Mutating a minibinder against a thioesterase domain protein

The target is a thioesterase domain-containing protein from the Terrabacteria group.

Target sequence: MNIQNKNRPGGTIMLQEEMSAIVDRNPFAKHIGMKLTEVRLGYAKGTVPMKKEHQNVYGGMHGGCVFSMADTIAGIAAATYGHMVTTIDTNFNYLEAIRDTTEVVCEAKVVRHGGRITVLTVEVFDDKGTLVCNGGFTYYNIVNQSSTMYGFEKLS

Starting binder: DDDVDSYRARFRLKDGRELIVRFRVARFRDPDTGEDLADVTGRIYDRKTGKLLAEFSVEVREADLDPKAIVRLVVRVWVLNN

Co-folded model of the target and the binder:
Amino acid sequence: MNIQNKNRPGGTIMLQEEMSAIVDRNPFAKHIGMKLTEVRLGYAKGTVPMKKEHQNVYGGMHGGCVFSMADTIAGIAAATYGHMVTTIDTNFNYLEAIRDTTEVVCEAKVVRHGGRITVLTVEVFDDKGTLVCNGGFTYYNIVNQSSTMYGFEKLS
Amino acid sequence: DDDVDSYRARFRLKDGRELIVRFRVARFRDPDTGEDLADVTGRIYDRKTGKLLAEFSVEVREADLDPKAIVRLVVRVWVLNN
């Protein structure tokens, strides 16, 4: 059996397909139209469309909706290290009203991956590139690995 | 001129299978964007039989290059599909 990714360099497509399936199986993420658009080691990018159902009484995107995207995308970025996570702590800033946009975009980046703890930053942009939210997440690593690396060496 | 590093990793799976992974890391600059990148290319073997099970190729930004983390990710994805 051979697995080949030569027609799509970076291996991102196989990782993105797996991580996108996790997002698609999330009933809430699916309900709000969340999509994973990019994933690599310690990084994820996703979107949520602006729909009427996502809006607060003022016509802007509900803060809980945008936070749910950020939490999910951050969790995917952490999961690229090969384990599930659970949120311990978060700080999230609502910097601008989210209006007159077709979608919001979240970028999540791992800052530190430890044995027990993973720390991330997130940034959220509207469709004009305006930074509308930012924050940080601290996760506890749920170690239930399908494999264990017991040897690693540089040969040259 | 770019560096090429070679690695070997050994894995034990929950089902008792063991894997040997041999791979290379080749650093380069994207001629279109000027970005510093790395190609991680390798093969997965069954440790007991020596049989070639898979080949893989991963491109990452050099700033995100972590050979241990990348090979762990490759094996995780392979196990989920095998």
């Amino acid at each position: 059996m051979n697995i080949q990714n030569k027609n799509r360099p970076g291996g991102t497509i196989m990782l993105q397909e797996e991580m996108s399936a996790i997002v698609d199986r999330n009933p809430f993420a699916k309900h709000i139209g969340m999509k994973l658009t990019e994933v690599r080691l310690g990084y994820a990018k996703g979107t949520v469309p602006m729909k009427k159902e996502h809006q607060n009484v003022y016509g802007g995107m509900h803060g809980g909706c945008v936070f749910s995207m950020a939490d999910t995308i951050a969790g995917i970025a952490a999961a690229t290290y090969g384990h599930m996570v659970t949120t311990i702590d978060t700080n999230f800033n609502y910097l601008e009203a989210i209006r007159d946009t077709t979608e919001v975009v979240c970028e999540a980046k791992v800052v530190r991956h430890g044995g027990r703890i993973t720390v991330l930053t997130v940034e959220v942009f509207d469709d004009k590139g305006t930074l509308v939210c930012n924050g940080g997440f601290t996760y506890y690593n749920i170690v239930n690995q399908s494999s264990t690396m017991y040897g690693f060496e540089k040969l040259s | 001129d770019d560096d090429v590093d070679s690695y070997r990793a050994r894995f034990r799976l929950k089902d008792g299978r063991e894997l040997i992974v041999r791979f290379r890391v080749a650093r380069f600059r994207d001629p279109d964007t000027g970005e510093d990148l790395a190609d991680v290319t390798g093969r997965i073997y069954d440790r007991k039989t020596g049989k070639l099970l898979a080949e893989f190729s991963v491109e990452v930004r050099e700033a995100d290059l972590d050979p241990k983390a990348i090979v762990r990710l490759v094996v995780r994805v392979w196990v989920l599909n095998n």

Every structure here, and every gain, loss or lack of change in binding, is a computational estimate rather than a measurement.

The first design combines Y7R, R8W and L53A, and predicted binding is much weaker. In the starting binder, our baseline, Y7 lies against target F152 and K154, R8 forms a salt bridge with target E153, and L53 makes no consistent contact. The mutant cannot be placed reliably, but giving up both an aromatic contact and a charge pair on the first strand is a plausible cause.

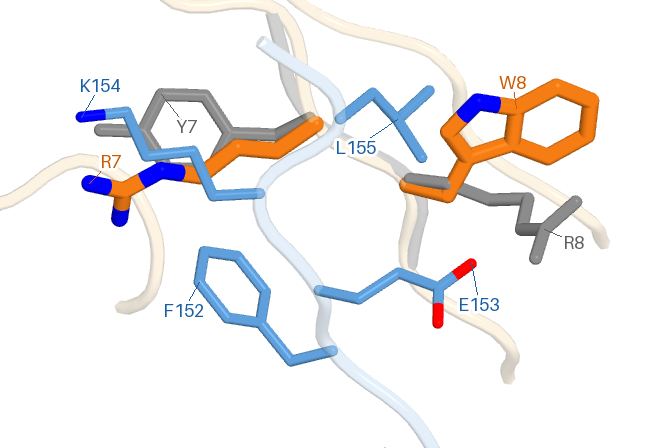
R8W and Y7R overlaid on the earlier pose near target F152 to L155, with old side chains gray, new ones orange and target residues blue. The close-ups each come from a single predicted structure, whose polar contacts are dashed; some don't hold up in repeat predictions, and the text doesn't count them.

With E18Y and W78F, predicted affinity is essentially unchanged. Binder position 18, on the second strand, trades a hydrogen bond to target Y150 for packing against it, while helix position 78 only grazes the target with either ring. Neither mutation is kept.

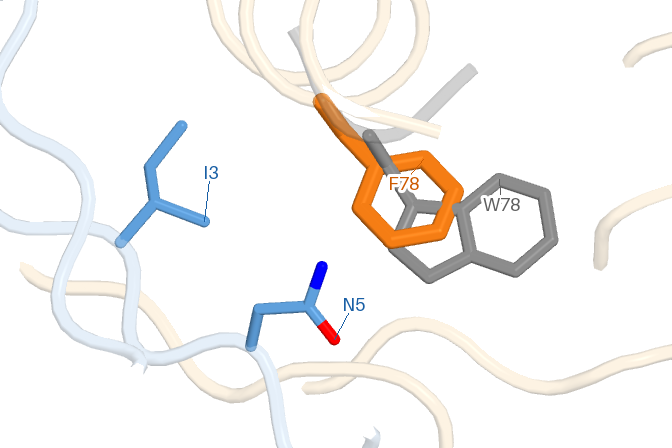
W78F beside target I3 and N5.

Y7G, R12L and R61L together are computed to be unfavorable. Glycine removes the ring that met target F152 and K154 and is a poor strand former, while leucine replaces an arginine lying along target Y150. R61L removes a positive charge near target R40, which might have helped. With no trustworthy pose, these readings are tentative.

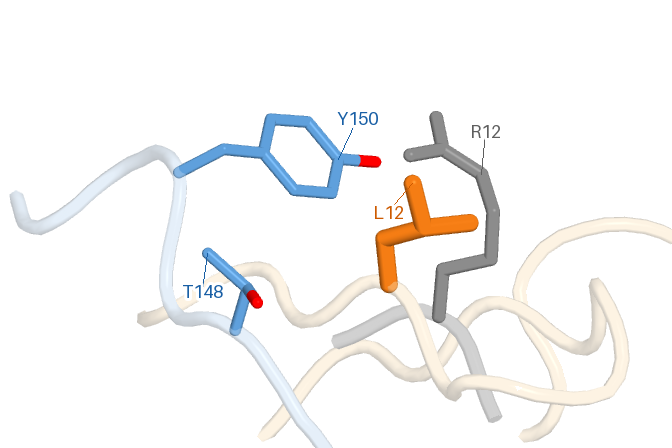
R12L near target T148 and Y150.

The combination of S6R, E55T and N82Q is predicted to be tolerated, without a gain. Binder position 6 still pairs with target L155 through its backbone. E55, on the fourth strand, had hardly reached the target, whereas T55 pairs with the backbone of target Q4. Q82 makes only glancing contact. The baseline stays.

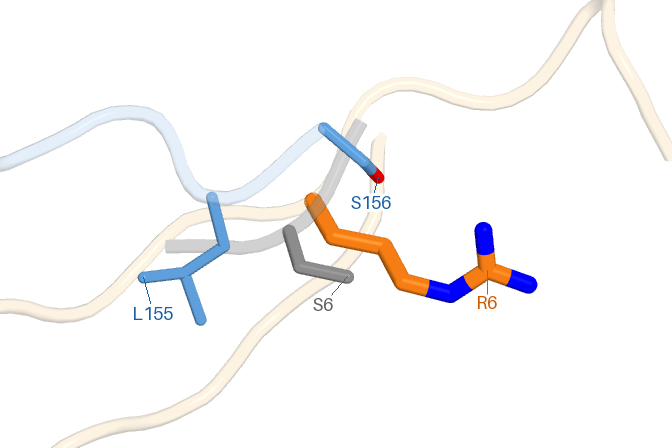
S6R beside target L155 and S156.

Predicted affinity rises sharply with R10Y, L73A and V77F. On the helix, V77 had just brushed target E18, but F77 settles among target M1, L15, E18, M19, T80 and G82, a largely nonpolar patch suited to a ring. A73 meets target Y81 where leucine met T80. Y10 keeps the strand pairing with target Y150 and G151 but loses the salt bridge to E153, and binder K51 and L52 now reach target N7. F77 is the likeliest contributor, though it is not isolated. This design becomes the baseline.

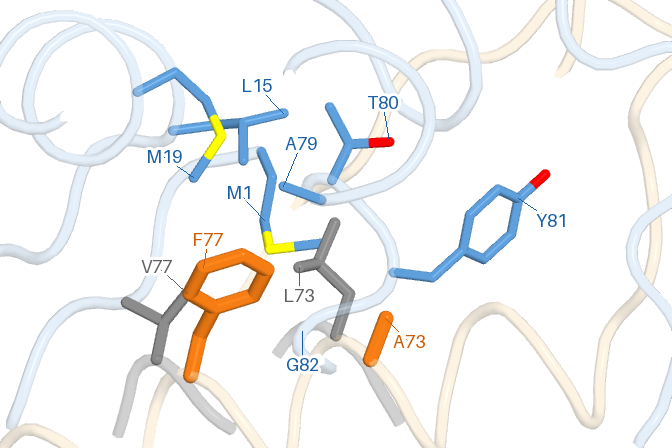
V77F and L73A among target M1, L15, M19 and A79 to G82.

S6T, A9N and F23I make predicted binding weaker. T6 adds hydrogen bonds to target S156, N9 packs against target M149 and F152, and I23 still touches F152. However, binder Y10 loses its pairing with target G151, and binder E18 its bond to target Y150. The middle of the strand pairing may matter more than additions at its end.

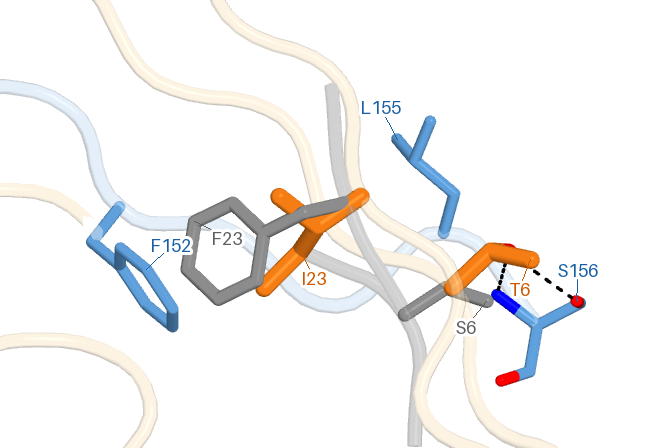
S6T and F23I near target F152, L155 and S156.

D5G, L37A and F56L are predicted to be very damaging. G5 cannot make the aspartate's salt bridge to target K154, and L56 loses the phenylalanine's packing on target I3. L37 was marginal to the interface. The binder shifts and its L52 leaves target K6 and N7, suggesting a loosened hold on the target's N-terminal segment.

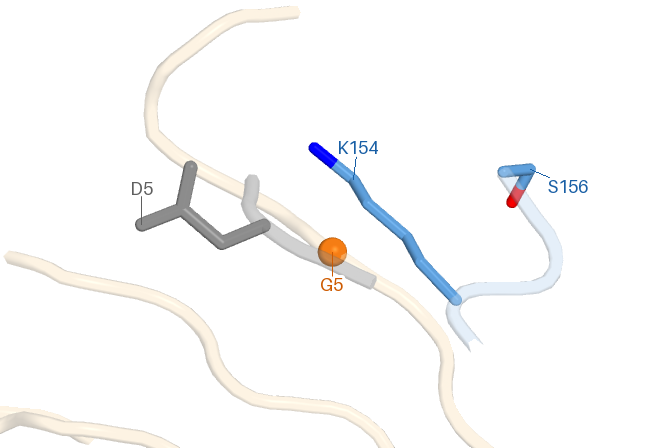
D5G near target K154 and S156.

Predicted affinity falls steeply with A54S, S57N and K68W. W68 meets target M149 and F152 as lysine did, so the visible losses are around the fourth strand. S54 gives up alanine's light touch on target I3 to K6, N57 no longer pairs with target N2, and binder L52 detaches. Both new polar residues may make this a poorer strand for pairing.

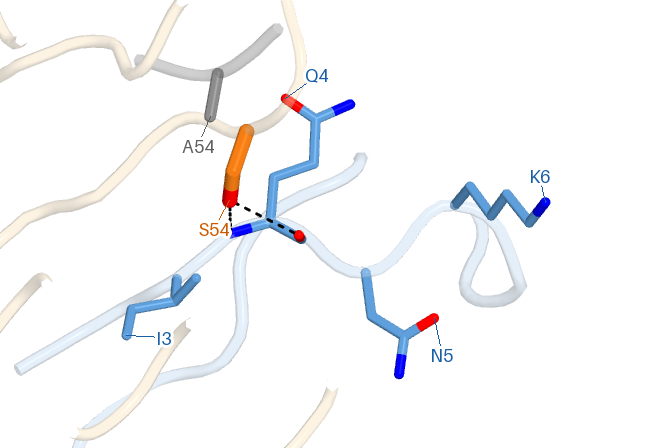
A54S alongside target I3 to K6.

E35Q, V74Y and N82W are computed to be strongly unfavorable. Helix residue V74 had nestled against target M1 and I3, but tyrosine reaches to target M14 and E18 as the binder shifts, perhaps because it is too large for the valine's space. W82 loses the hydrogen bonds to target N5 and R8, while position 35 had little contact to lose.

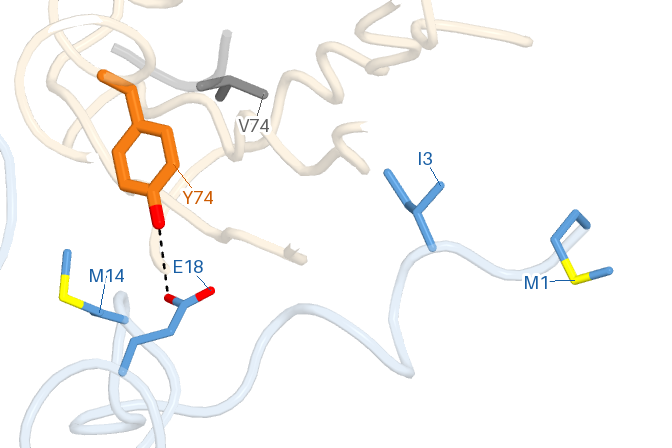
V74Y with target M1, I3, M14 and E18.

F11L with E35R leaves predicted binding about level. L11 keeps the contact with target M149 and adds S147, so a ring seems dispensable here. R35 forms a salt bridge with target E38 but sits near the like charges of target R40 and K45, effects that may cancel. Neither is carried forward.

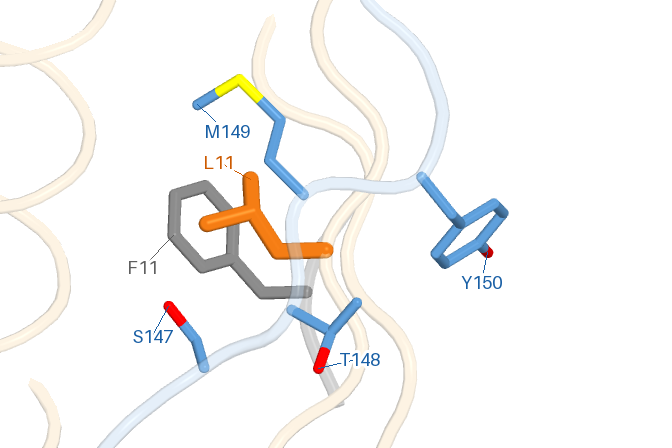
F11L beside target S147 to Y150.

K14S with K51E is predicted to be advantageous. Loop residue S14 keeps the lysine's packing and backbone bond with target S146, while E51 loses contact with target N7, as does binder L52. The contacts do not explain the gain, though less positive charge might suit a target segment bearing K6 and R8. Both mutations enter the baseline.

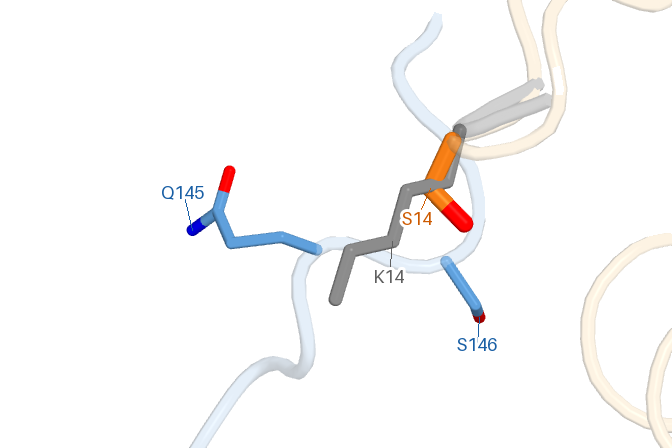
K14S next to target Q145 and S146.

With Y10R, K68R and F77R, predicted binding is far weaker. R10 regains the salt bridge to target E153, and R68 keeps the lysine's partners. R77 pairs with target E18 and bonds to the backbone of target A79 and T80, but abandons L15 and M19. Polar bonds appear to be a poor exchange for a ring in this patch, although two earlier gain-associated positions change at once.

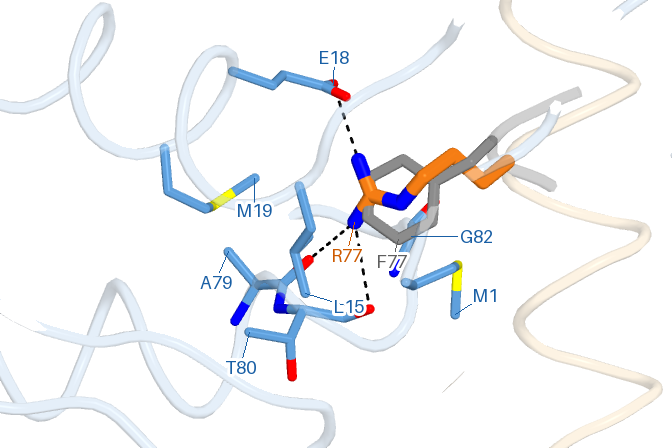
F77R among target M1, L15, E18, M19, A79, T80 and G82.

L53A, F56M and F77D bring a large fall in predicted affinity. The binder moves, and D77 leaves the nonpolar patch for a salt bridge with target R116. M56 loses target I3, and binder positions 53 and 55 lose their backbone bonds to target K6 and Q4. Removing both phenylalanines probably unseats the helix and fourth strand together.

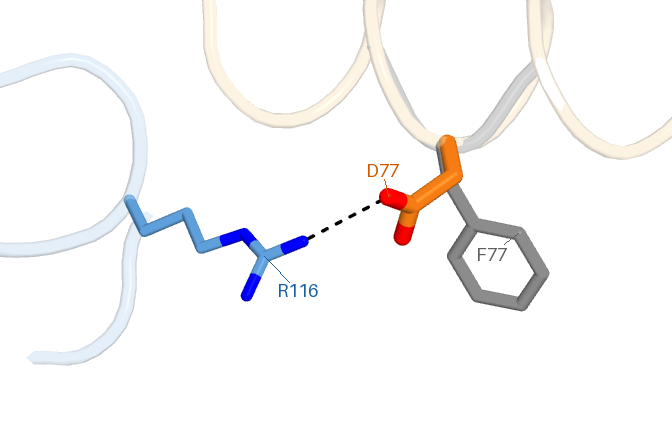
F77D near target R116, with the old binder overlaid on the new pose.

L53F, E55T and A69R are computed to be unfavorable. F53 retains the backbone bond to target K6, and R69 adds contacts with target H113. T55 still pairs with target Q4 but loses the glutamate's packing and salt bridge with K6. E55 lacked those contacts in the starting binder, which could explain why threonine was tolerated there.

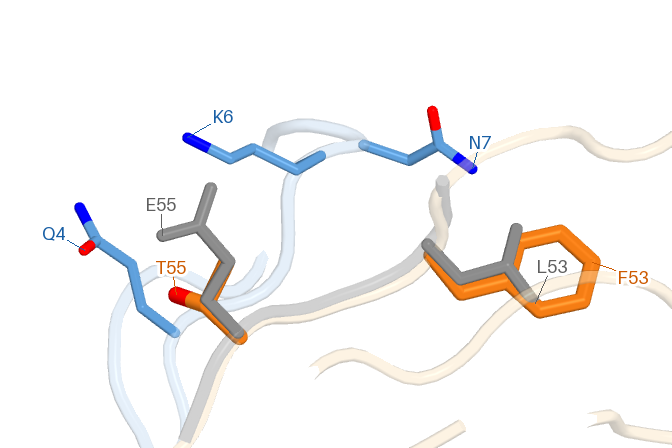
E55T and L53F near target Q4, K6 and N7.

Pairing E55T with R76N also lowers predicted affinity. On the helix, N76 preserves the arginine's contacts with target Y81 and G82 and adds a hydrogen bond to S147. T55 again forfeits the salt bridge to target K6, making that shared loss the likelier explanation.

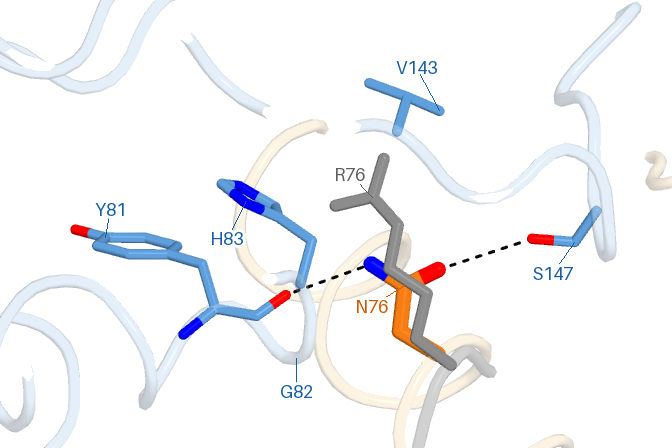
R76N among target Y81, G82, H83, V143 and S147.

S57E and N81R are computed to be roughly neutral. E57 maintains the backbone pairing with target N2. At the helix end, R81 gains a salt bridge with target E18 but loses the bond to target R8, and binder F77 no longer touches that glutamate. The exchange looks even, and the baseline stands.

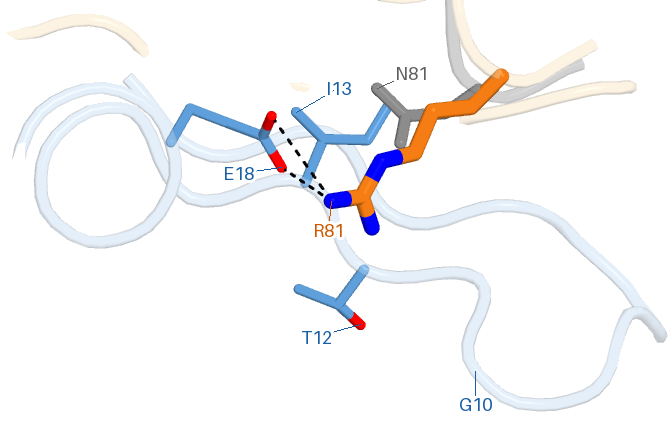
N81R near target G10, T12, I13 and E18.

For A54T with K68R, predicted binding is much weaker. R68 still meets target M149 and F152, but the pose shifts and T54 bonds to target G11. Binder E55 now pairs with target I13 instead of Q4, and binder L53 loses target K6. As with serine, a larger, polar side chain at 54 may disturb a close fit between strands.

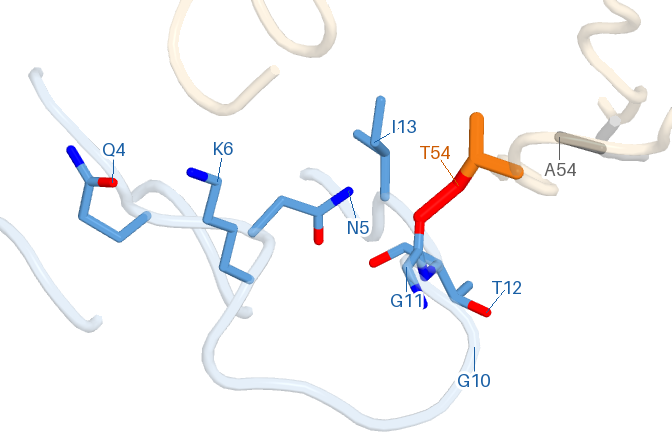
A54T with target Q4 to K6 and G10 to I13.

S6R with N81R makes no appreciable difference to predicted affinity. R6 keeps the backbone pairing with target L155, and R81 again takes up target E18 as binder F77 lets go of it. Neither mutation is retained.

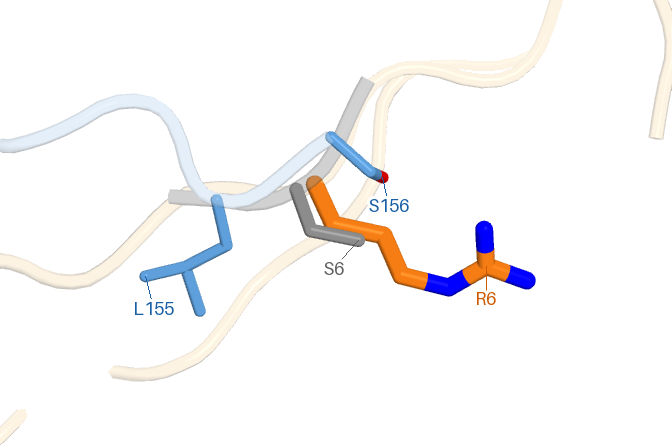
S6R next to target L155 and S156.

The best design carries R10Y, K14S, K51E, L73A and V77F. It has a confidently modelled interface and much stronger predicted binding than the start.

Its sequence: DDDVDSYRAYFRLSDGRELIVRFRVARFRDPDTGEDLADVTGRIYDRKTGELLAEFSVEVREADLDPKAIVRAVVRFWVLNN

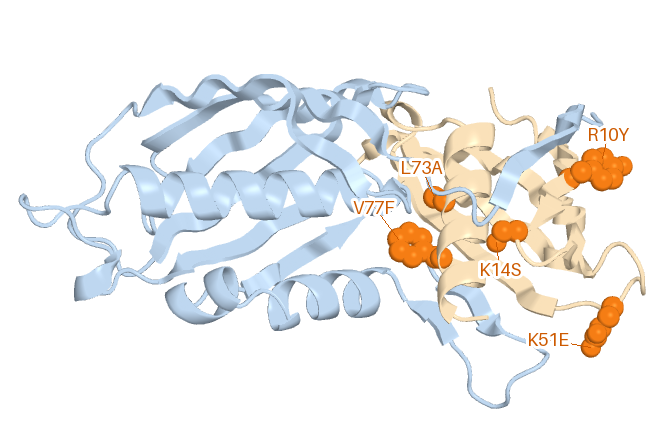
The final complex, with the target pale blue, the binder pale orange and the side chains that differ from the start as orange spheres.

The predictions favor a binder that pairs a strand with each end of the target and lays a helix against its nonpolar patch. Along the target's C-terminal stretch, they favor binder D5 and R8 opposite K154 and E153, a ring at 7 against F152, and intact backbone pairing through Y10 and R12. Binder positions 6 and 11 allow some variation. Along the target's N-terminal stretch, they favor alanine at 54, glutamate at 55 for target K6, and phenylalanine at 56 for target I3. On the helix, they favor phenylalanine at 77 against target L15 and M19, with compact residues at 73 and 74. S14 and E51 are favored as a pair, for unclear reasons.

Because mutations came in groups, these assignments are inferences. The changes to avoid appear to be charge at 77, bulk at 74, polar residues at 54, loss of the rings at 7 or 56, and extra contacts gained at the expense of strand pairing.